Researcher: The target is the chromosomal replication initiator DnaA C-terminal domain-containing protein from Mesorhizobium.

Target sequence: MKRVAEKSRPKRVATTLHAMIKQRGIPEWVRQIVRETCIEYGVPMVRVLGACRRAEVCLARYAAIYRVKHIRRRASAKKIGEWFGRDHTSVFFALARHAEITGRPSLTRYALVSCANPKRRPKPRKIR

Starting nanobody, numbered sequentially along the chain: QVQLVESGGGLVQPGGSLRLSCAASGITSRNYRVGWYRQAPGKQRELVARSFGFEDKYYADSVKGRFTISRDNDKSTVYLQMNSLKPEDTAVYYCNIQRIRVGGRSSEDSWGQGTQVTVSS

Structure prediction before any mutation:
């Protein structure tokens, strides 16, 4: 949206990768996991850390979130969300979805809400 | 529509090796989950190995360390390398390919017709 670039909205055409890393205080070990995941999935790191909703980018984001939690189990979903620019519910979803896709162990008690259960009642337990 | 053609089955002695192939025309992206299942007579079909991307692989405990799933995206082919084969590995082996969507909803599956693996002395 070309006309939006001149307004004082915080969302520009693109937020630089460097700016997101600095603003969010993303640790180097997290950045390395994201970088390696992006190489594997063939997607830009700036899009994985950004708001992009293309399927390949979302799937890479889920994988990166899962791998971060797998390496540092004590990192909270809230903290991981701060690094990825997501709320903690989105982190729980990413963890559960990646485990389901890959068959890897669940790192969360969050249940994936499907179309078959419209009265969703998420009760995520904190991951220590 | 994705078409799957399995090959590489056969009769082998215990301790032997086989390599199964699944040619999957029409795959153009990395959004596919690939898997190998097997079904022995009188048993339910069971997941043997599954892969998504290069690094996320799953193996059933009964085959871990002996079987290796891999893929060659340039040839649209999925492989199952089976080493140290045992009589209990005797089954019809099926290739499965599923496009993965972002949401919590699975998308369409494709299954091969199966290839027989028999491990007997």
């Amino acid at each position: 949206m070309k006309r939006v670039a001149e307004k004082s909205r915080p969302k520009r055409v693109a937020t630089t990768l460097h700016a997101m890393i600095k603003q969010r205080g993303i640790p180097e070990w997290v950045r390395q996991i994201v970088r390696e995941t992006c190489i594997e999935y063939g997607v830009p790191m700036v899009r994985v850390l950004g708001a992009c909703r293309r399927a390949e980018v979302c799937l890479a984001r889920y994988a990166a979130i899962y791998r971060v939690k797998h390496i540092r189990r004590r990192a909270s979903a809230k903290k991981i969300g701060e690094w990825f620019g997501r709320d903690h519910t989105s982190v729980f979803f990413a963890l559960a979805r990646h485990a389901e896709i890959t068959g890897r162990p669940s790192l969360t008690r969050y249940a994936l809400v499907s179309c078959a259960n419209p009265k969703r009642r998420p009760k995520p337990r904190k991951i220590r | 529509q994705v078409q799957l053609v399995e090959s590489g089955g056969g009769l082998v002695q215990p301790g032997g090796s086989l390599r199964l192939s699944c040619a999957a025309s029409g795959i153009t992206s990395r959004n596919y989950r690939v898997g190998w299942y097997r079904q022995a007579p009188g048993k339910q079909r069971e997941l043997v190995a599954r892969s998504f991307g290069f690094e996320d692989k799953y193996y059933a405990d009964s085959v871990k360390g002996r079987f290796t799933i891999s893929r060659d995206n340039d040839k649209s082919t999925v492989y199952l390398q089976m080493n140290s084969l045992k009589p209990e590995d005797t089954a019809v082996y099926y290739c499965n390919i599923q496009r993965i969507r972002v949401g919590g909803r699975s998308s369409e599956d494709s299954w091969g017709q199966g290839t027989q693996v028999t491990v007997s002395s």

Modeller: All structures and binding effects here are computed, not measured.

Researcher: The first candidate is F52L/Y58V/R101Y. Binder F52 packs against target Y41, L59 and I101, binder Y58 grazes target T102 and G103, and binder R101 makes a backbone hydrogen bond to target R97. Would binding get stronger?

Modeller: No, it is predicted to weaken, with no reliable pose. Leucine may fill the hydrophobic site less well than a ring, but any of the three mutations could be responsible.

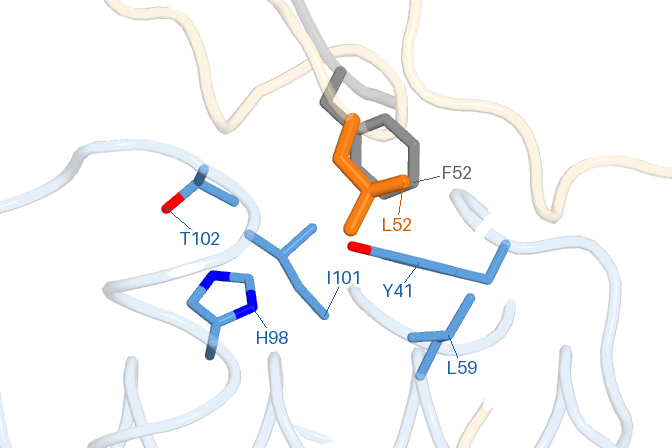
F52L near target Y41, L59 and I101, with the old side chain gray, the new one orange and target residues blue. In every panel, a dashed line is a polar contact in that particular model; the discussion ignores those that don't recur across predictions.

Researcher: What does F52L/D56S do? Besides F52's packing, it affects binder D56, which forms salt bridges with target R67 and R104, hydrogen-bonds to H98 and lies near the like-charged E40.

Modeller: Predicted binding becomes weaker, and the placement is uncertain. Serine cannot form salt bridges, though F52L may also contribute.

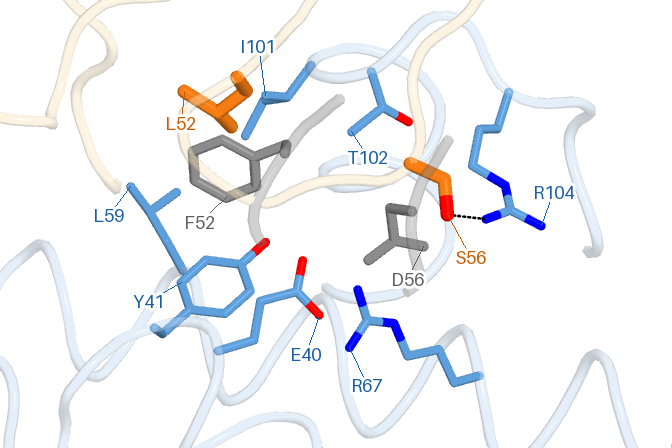
F52L/D56S with target Y41, L59, R67 and R104.

Researcher: Binder I100, in CDR3, rests against target L59 and I101. Would you expect I100L to loosen the hold?

Modeller: Yes, the modelled hold loosens, and no dependable pose emerges. Both side chains are hydrophobic and equal in size, so isoleucine's branching probably matters.

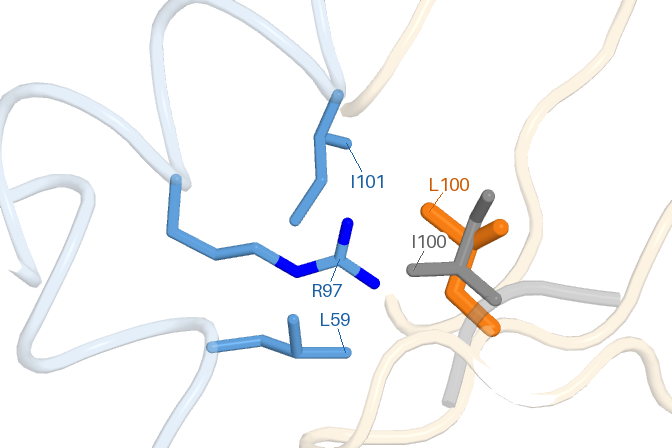
I100L beside target L59, R97 and I101.

Researcher: Does F52H/G103I reduce the hold? Binder F52 sits on its hydrophobic patch, and binder G103 just brushes target R97.

Modeller: Yes, the predicted hold is reduced, without a clear pose. Histidine may be too polar for the patch, or isoleucine may restrict the loop.

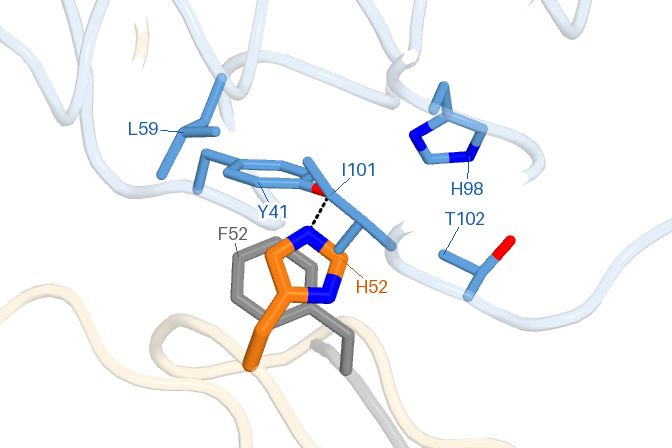
F52H with target Y41, L59 and I101.

Researcher: R50K/F52Y changes that ring along with binder R50, which lightly touches target E100, I101 and T102. Should it bind less well than the running best?

Modeller: Yes, weaker binding is anticipated, again with no trustworthy pose. The starting design stays. Leucine, histidine and tyrosine may all fit worse than F52, although none is tested alone.

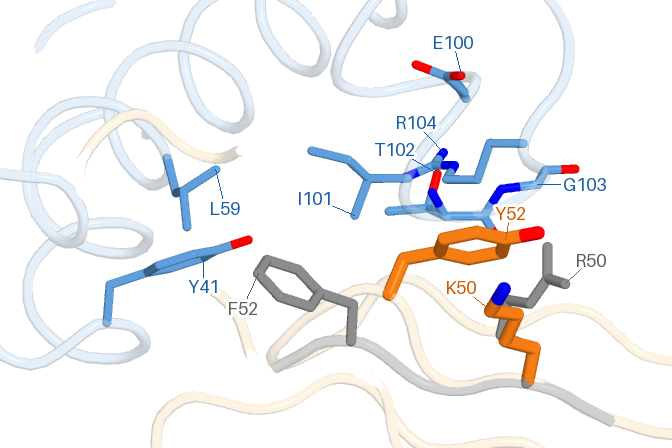
R50K/F52Y laid onto the earlier pose, near target Y41, L59 and I101.

Researcher: Binder G53, in CDR2, hardly reaches target E40. If I introduce G53M, does binding go down?

Modeller: No, predicted binding goes up, making this the running best. Methionine packs against target E40 and Y41, apparently filling space that glycine leaves empty. Binder V102 and G104 also gain backbone hydrogen bonds to target R97.

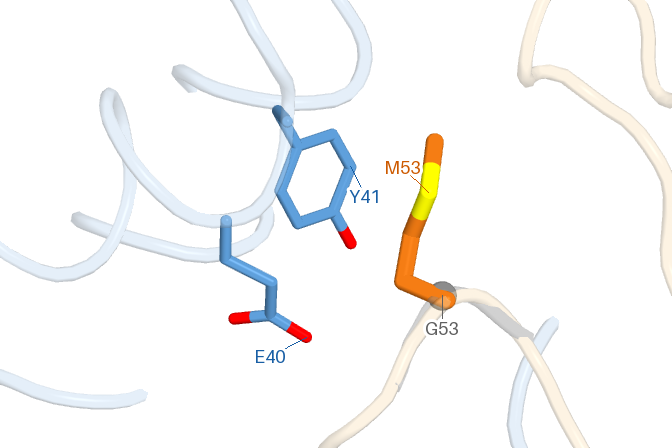
G53M beside target E40 and Y41.

Researcher: With I100T replacing the binder's contact to target L59 and I101, would binding strengthen?

Modeller: No, it is predicted to weaken greatly, with no reliable pose. Threonine keeps the branching but is smaller and polar. Taken with leucine, this suggests the site needs both shape and hydrophobicity.

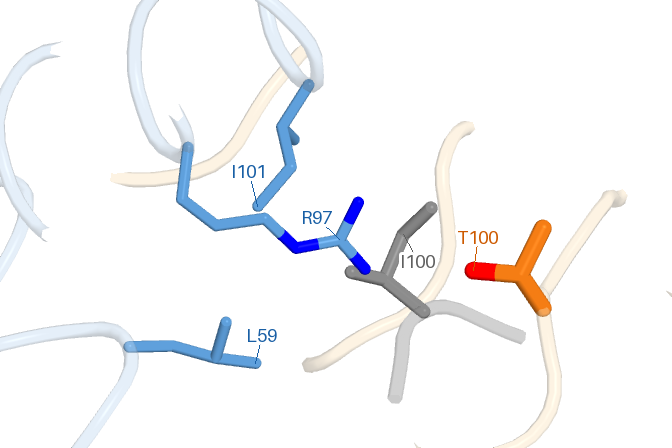
I100T laid onto the earlier pose, by target L59 and I101.

Researcher: What follows from R33I/R105S? Binder R33, in CDR1, hydrogen-bonds to the backbone of target I101, while binder R105 has no lasting contact.

Modeller: Computed binding becomes much weaker, and the pose is unresolved. Isoleucine's side chain cannot donate that bond, which is the likelier cause.

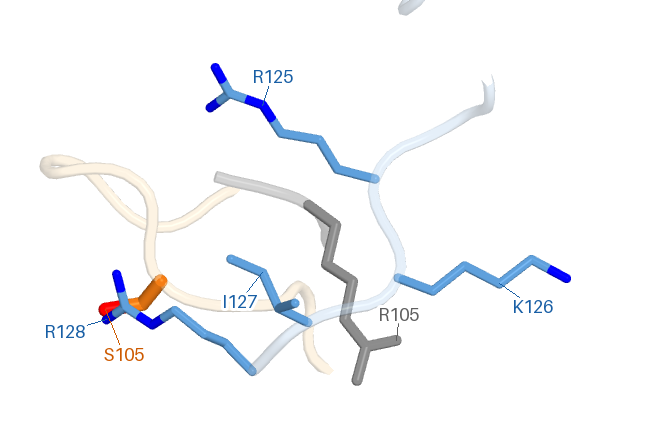
R105S laid onto the earlier pose, near target R125, K126, I127 and R128.

Researcher: Would Y58I/R105I loosen the hold? Binder Y58 skims target T102, and binder R105 has no stable partner.

Modeller: No, the modelled hold tightens, and both mutations are kept. Binder I58 packs against target G103, while I105 still has no partner. A compact side chain may sit better against that target loop, or removing a positive charge may help with this basic target.

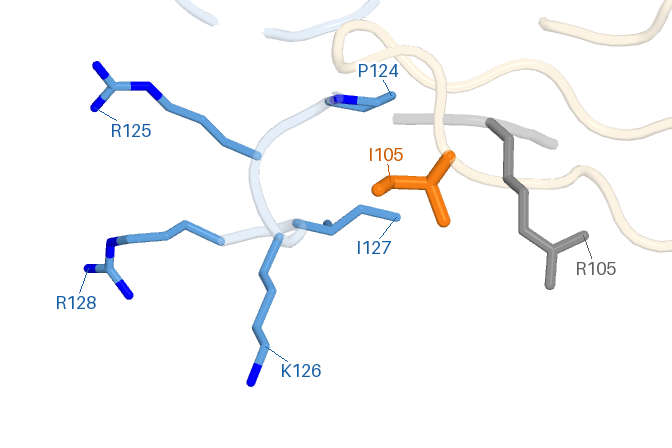
R105I near target P124, R125, K126, I127 and R128.

Researcher: Does F54K/E55Y/G103P reduce the hold? Binder F54 and E55 both pack on target E40 and bond to it through their backbones. Binder G103 makes no persistent contact.

Modeller: No, the predicted hold becomes firmer, giving a new running best. The E40 contacts remain and binder Y55 adds a backbone bond to target R104, although binder D56 stops packing on R104 and V102 loses its bond to target R97. The added positive and removed negative charge plausibly suit E40. Proline, still without contacts, may stiffen CDR3.

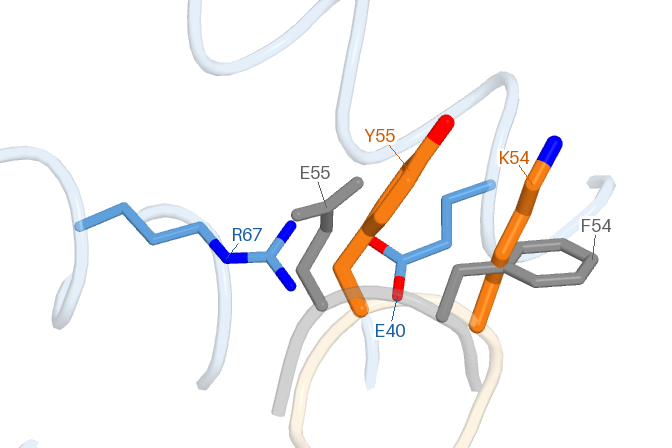
F54K/E55Y beside target E40 and R67.

Researcher: Should Y55R/D56Y/R101T bind less well? Binder Y55 bonds to target E40 and R104, D56 bridges to target R67 and R104, and R101 bonds to target R97.

Modeller: Yes, weaker binding is anticipated. Binder R55 forms a salt bridge with target E40 but approaches the positive R67. Binder Y56 hydrogen-bonds to R67, T101 keeps the R97 bond, and K54 loses E40. New bonds from binder R30 and R33 seemingly cannot offset the repulsion and D56's lost salt bridges.

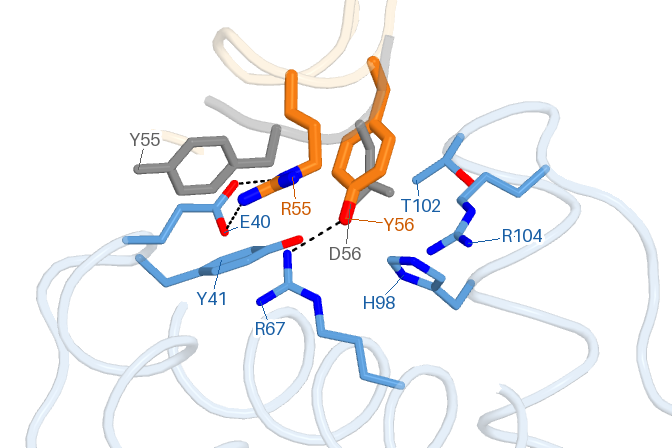
Y55R/D56Y with target E40, R67, H98 and R104.

Researcher: Binder I100 now packs on target I101, and binder R101 retains its R97 bond. If I introduce I100G/R101Y, does binding go down?

Modeller: Yes, predicted binding drops sharply and the pose shifts. Binder G100 makes no consistent contact, while Y101 leans on target I101. Backbone bonds from binder Y55 and G104 disappear. Losing isoleucine is the probable cause, given the other substitutions there.

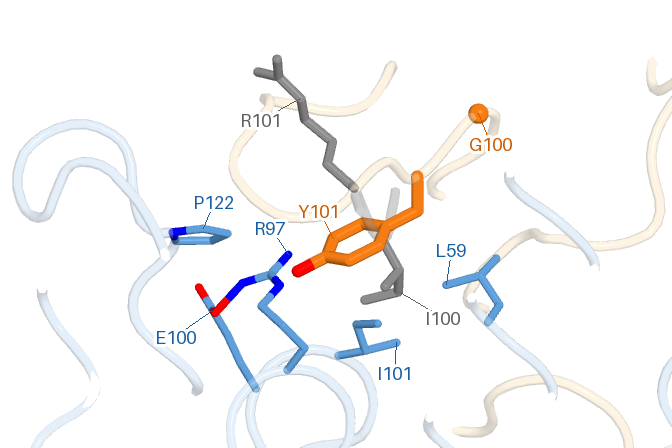
I100G/R101Y with target L59, R97 and I101.

Researcher: Would N31F/G104Y strengthen binding? Binder N31 lies against target L59, and binder G104 has a backbone bond to target R97.

Modeller: Yes, predicted binding gets stronger, and both carry forward. Binder F31 packs against target Y41, E56 and L59, and Y104 against target F93, R97 and A116. Binder R30 gains a bond to target Y41's backbone, and D56 and I58 pack on target R104. The rings probably cover more surface, though their contributions are not separated.

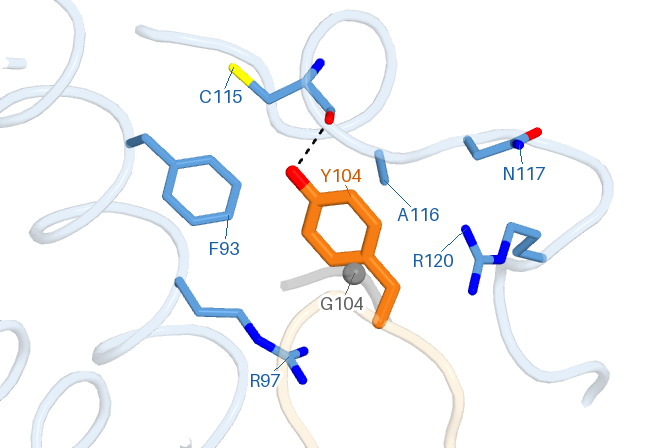
G104Y among target F93, R97 and A116.

Researcher: What is the consequence of R33N/I58F? Binder R33 bonds to the backbones of target E100 and I101, and binder I58 packs on target R104.

Modeller: Modelled binding becomes much weaker. Binder N33 reaches only I101, and F58 rests on target G103 instead. Binder Y55 and P103 lose backbone bonds, and Y104 leaves target F93. Asparagine may be too short, or phenylalanine too bulky.

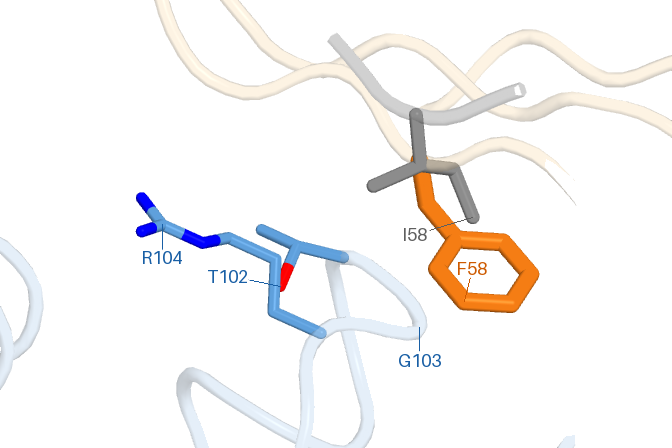
I58F near target T102, G103 and R104.

Researcher: Binder D109 has no regular contact with the target. Would D109E loosen the hold?

Modeller: No, the predicted hold is about the same, so D109 stays. Glutamate keeps the charge and likewise finds no partner. Binder P103's bond to target R97 and Y104's packing on target F93 vanish, suggesting neither is essential.

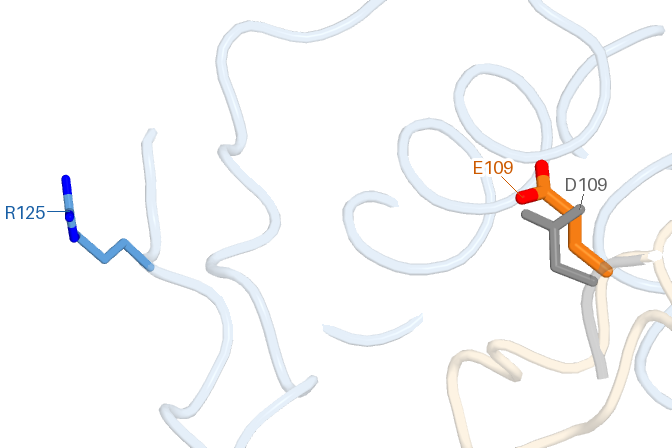
D109E near target R125.

Researcher: Does D56Q/E108Q reduce the hold? Binder D56 engages target R67, H98, T102 and R104, whereas binder E108 has no settled contact.

Modeller: Yes, the computed hold is greatly reduced, and the binder shifts. Its Q56 only skims target residues 102 to 105, and F52, M53 and K54 lose contacts, despite gains at R33 and Y55. As with serine and tyrosine, the missing negative charge at 56 is the likely cause, though no candidate isolates it.

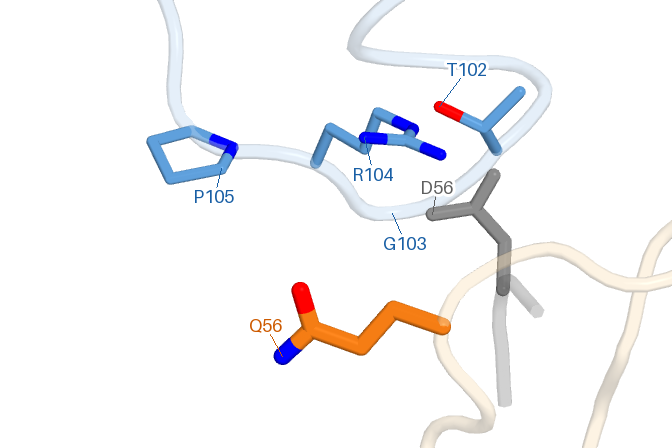
D56Q, with the old binder laid onto the new pose, by target T102, G103, R104 and P105.

Researcher: Should R30G/F31Q/R33Y bind less well? Binder R30 bonds to target Y41's backbone, F31 packs on target Y41, E56 and L59, and R33 bonds to the backbones of target E100 and I101.

Modeller: Yes, far weaker binding is anticipated, with no convincing pose. Removing two arginine donors and a hydrophobic ring together probably undoes CDR1's grip.

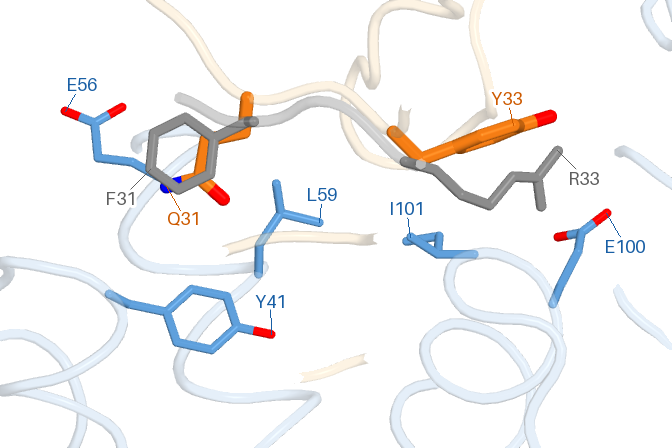
F31Q/R33Y with target Y41, E56, L59, E100 and I101.

Researcher: Binder Y104 packs against target F93, R97 and A116. If I introduce Y104F, does binding go down?

Modeller: No, predicted binding holds about steady, and Y104 stays. Phenylalanine only grazes target R97, so the contacts do not explain the result. This packing may contribute little.

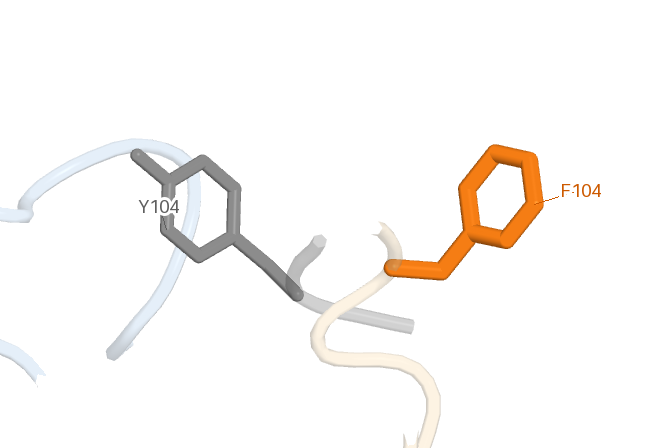
Y104F, with the old binder laid onto the new pose and no target residue close enough to draw.

Researcher: Which design is best overall?

Modeller: The one carrying N31F/G53M/F54K/E55Y/Y58I/G103P/G104Y/R105I. It is predicted to bind far better than the start, with a confidently modelled interface.

Final sequence: QVQLVESGGGLVQPGGSLRLSCAASGITSRFYRVGWYRQAPGKQRELVARSFMKYDKIYADSVKGRFTISRDNDKSTVYLQMNSLKPEDTAVYYCNIQRIRVPYISSEDSWGQGTQVTVSS

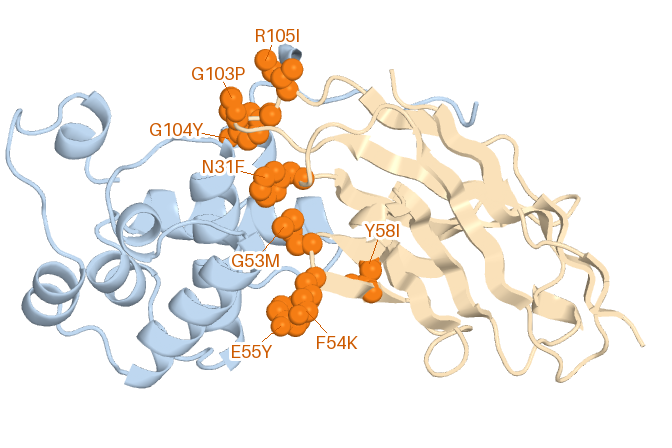
The final complex, with the target pale blue, the binder pale orange and side chains that differ from the start as orange spheres.

Researcher: What does this target want from a binder?

Modeller: The predictions favor hydrophobic cover over target Y41, L59 and I101, supplied by binder F31, F52, M53 and I100. The clearest evidence, from single mutations, supports isoleucine at 100 and methionine over glycine at 53.

Around that patch they favor an acidic binder D56 facing target R67 and R104, and a long donor, binder R33, reaching the backbones of target E100 and I101. Binder K54 and Y55 hold target E40 through backbone bonds, I58 lies against target R104, and CDR3's backbone bonds to target R97. Binder positions 104 and 109 tolerate conservative swaps.

The predictions argue against reshaping or shrinking I100. Less directly, because other mutations come along, they disfavor replacing binder F52 or R33, neutralizing D56, or placing a positive charge at binder 55 beside target R67.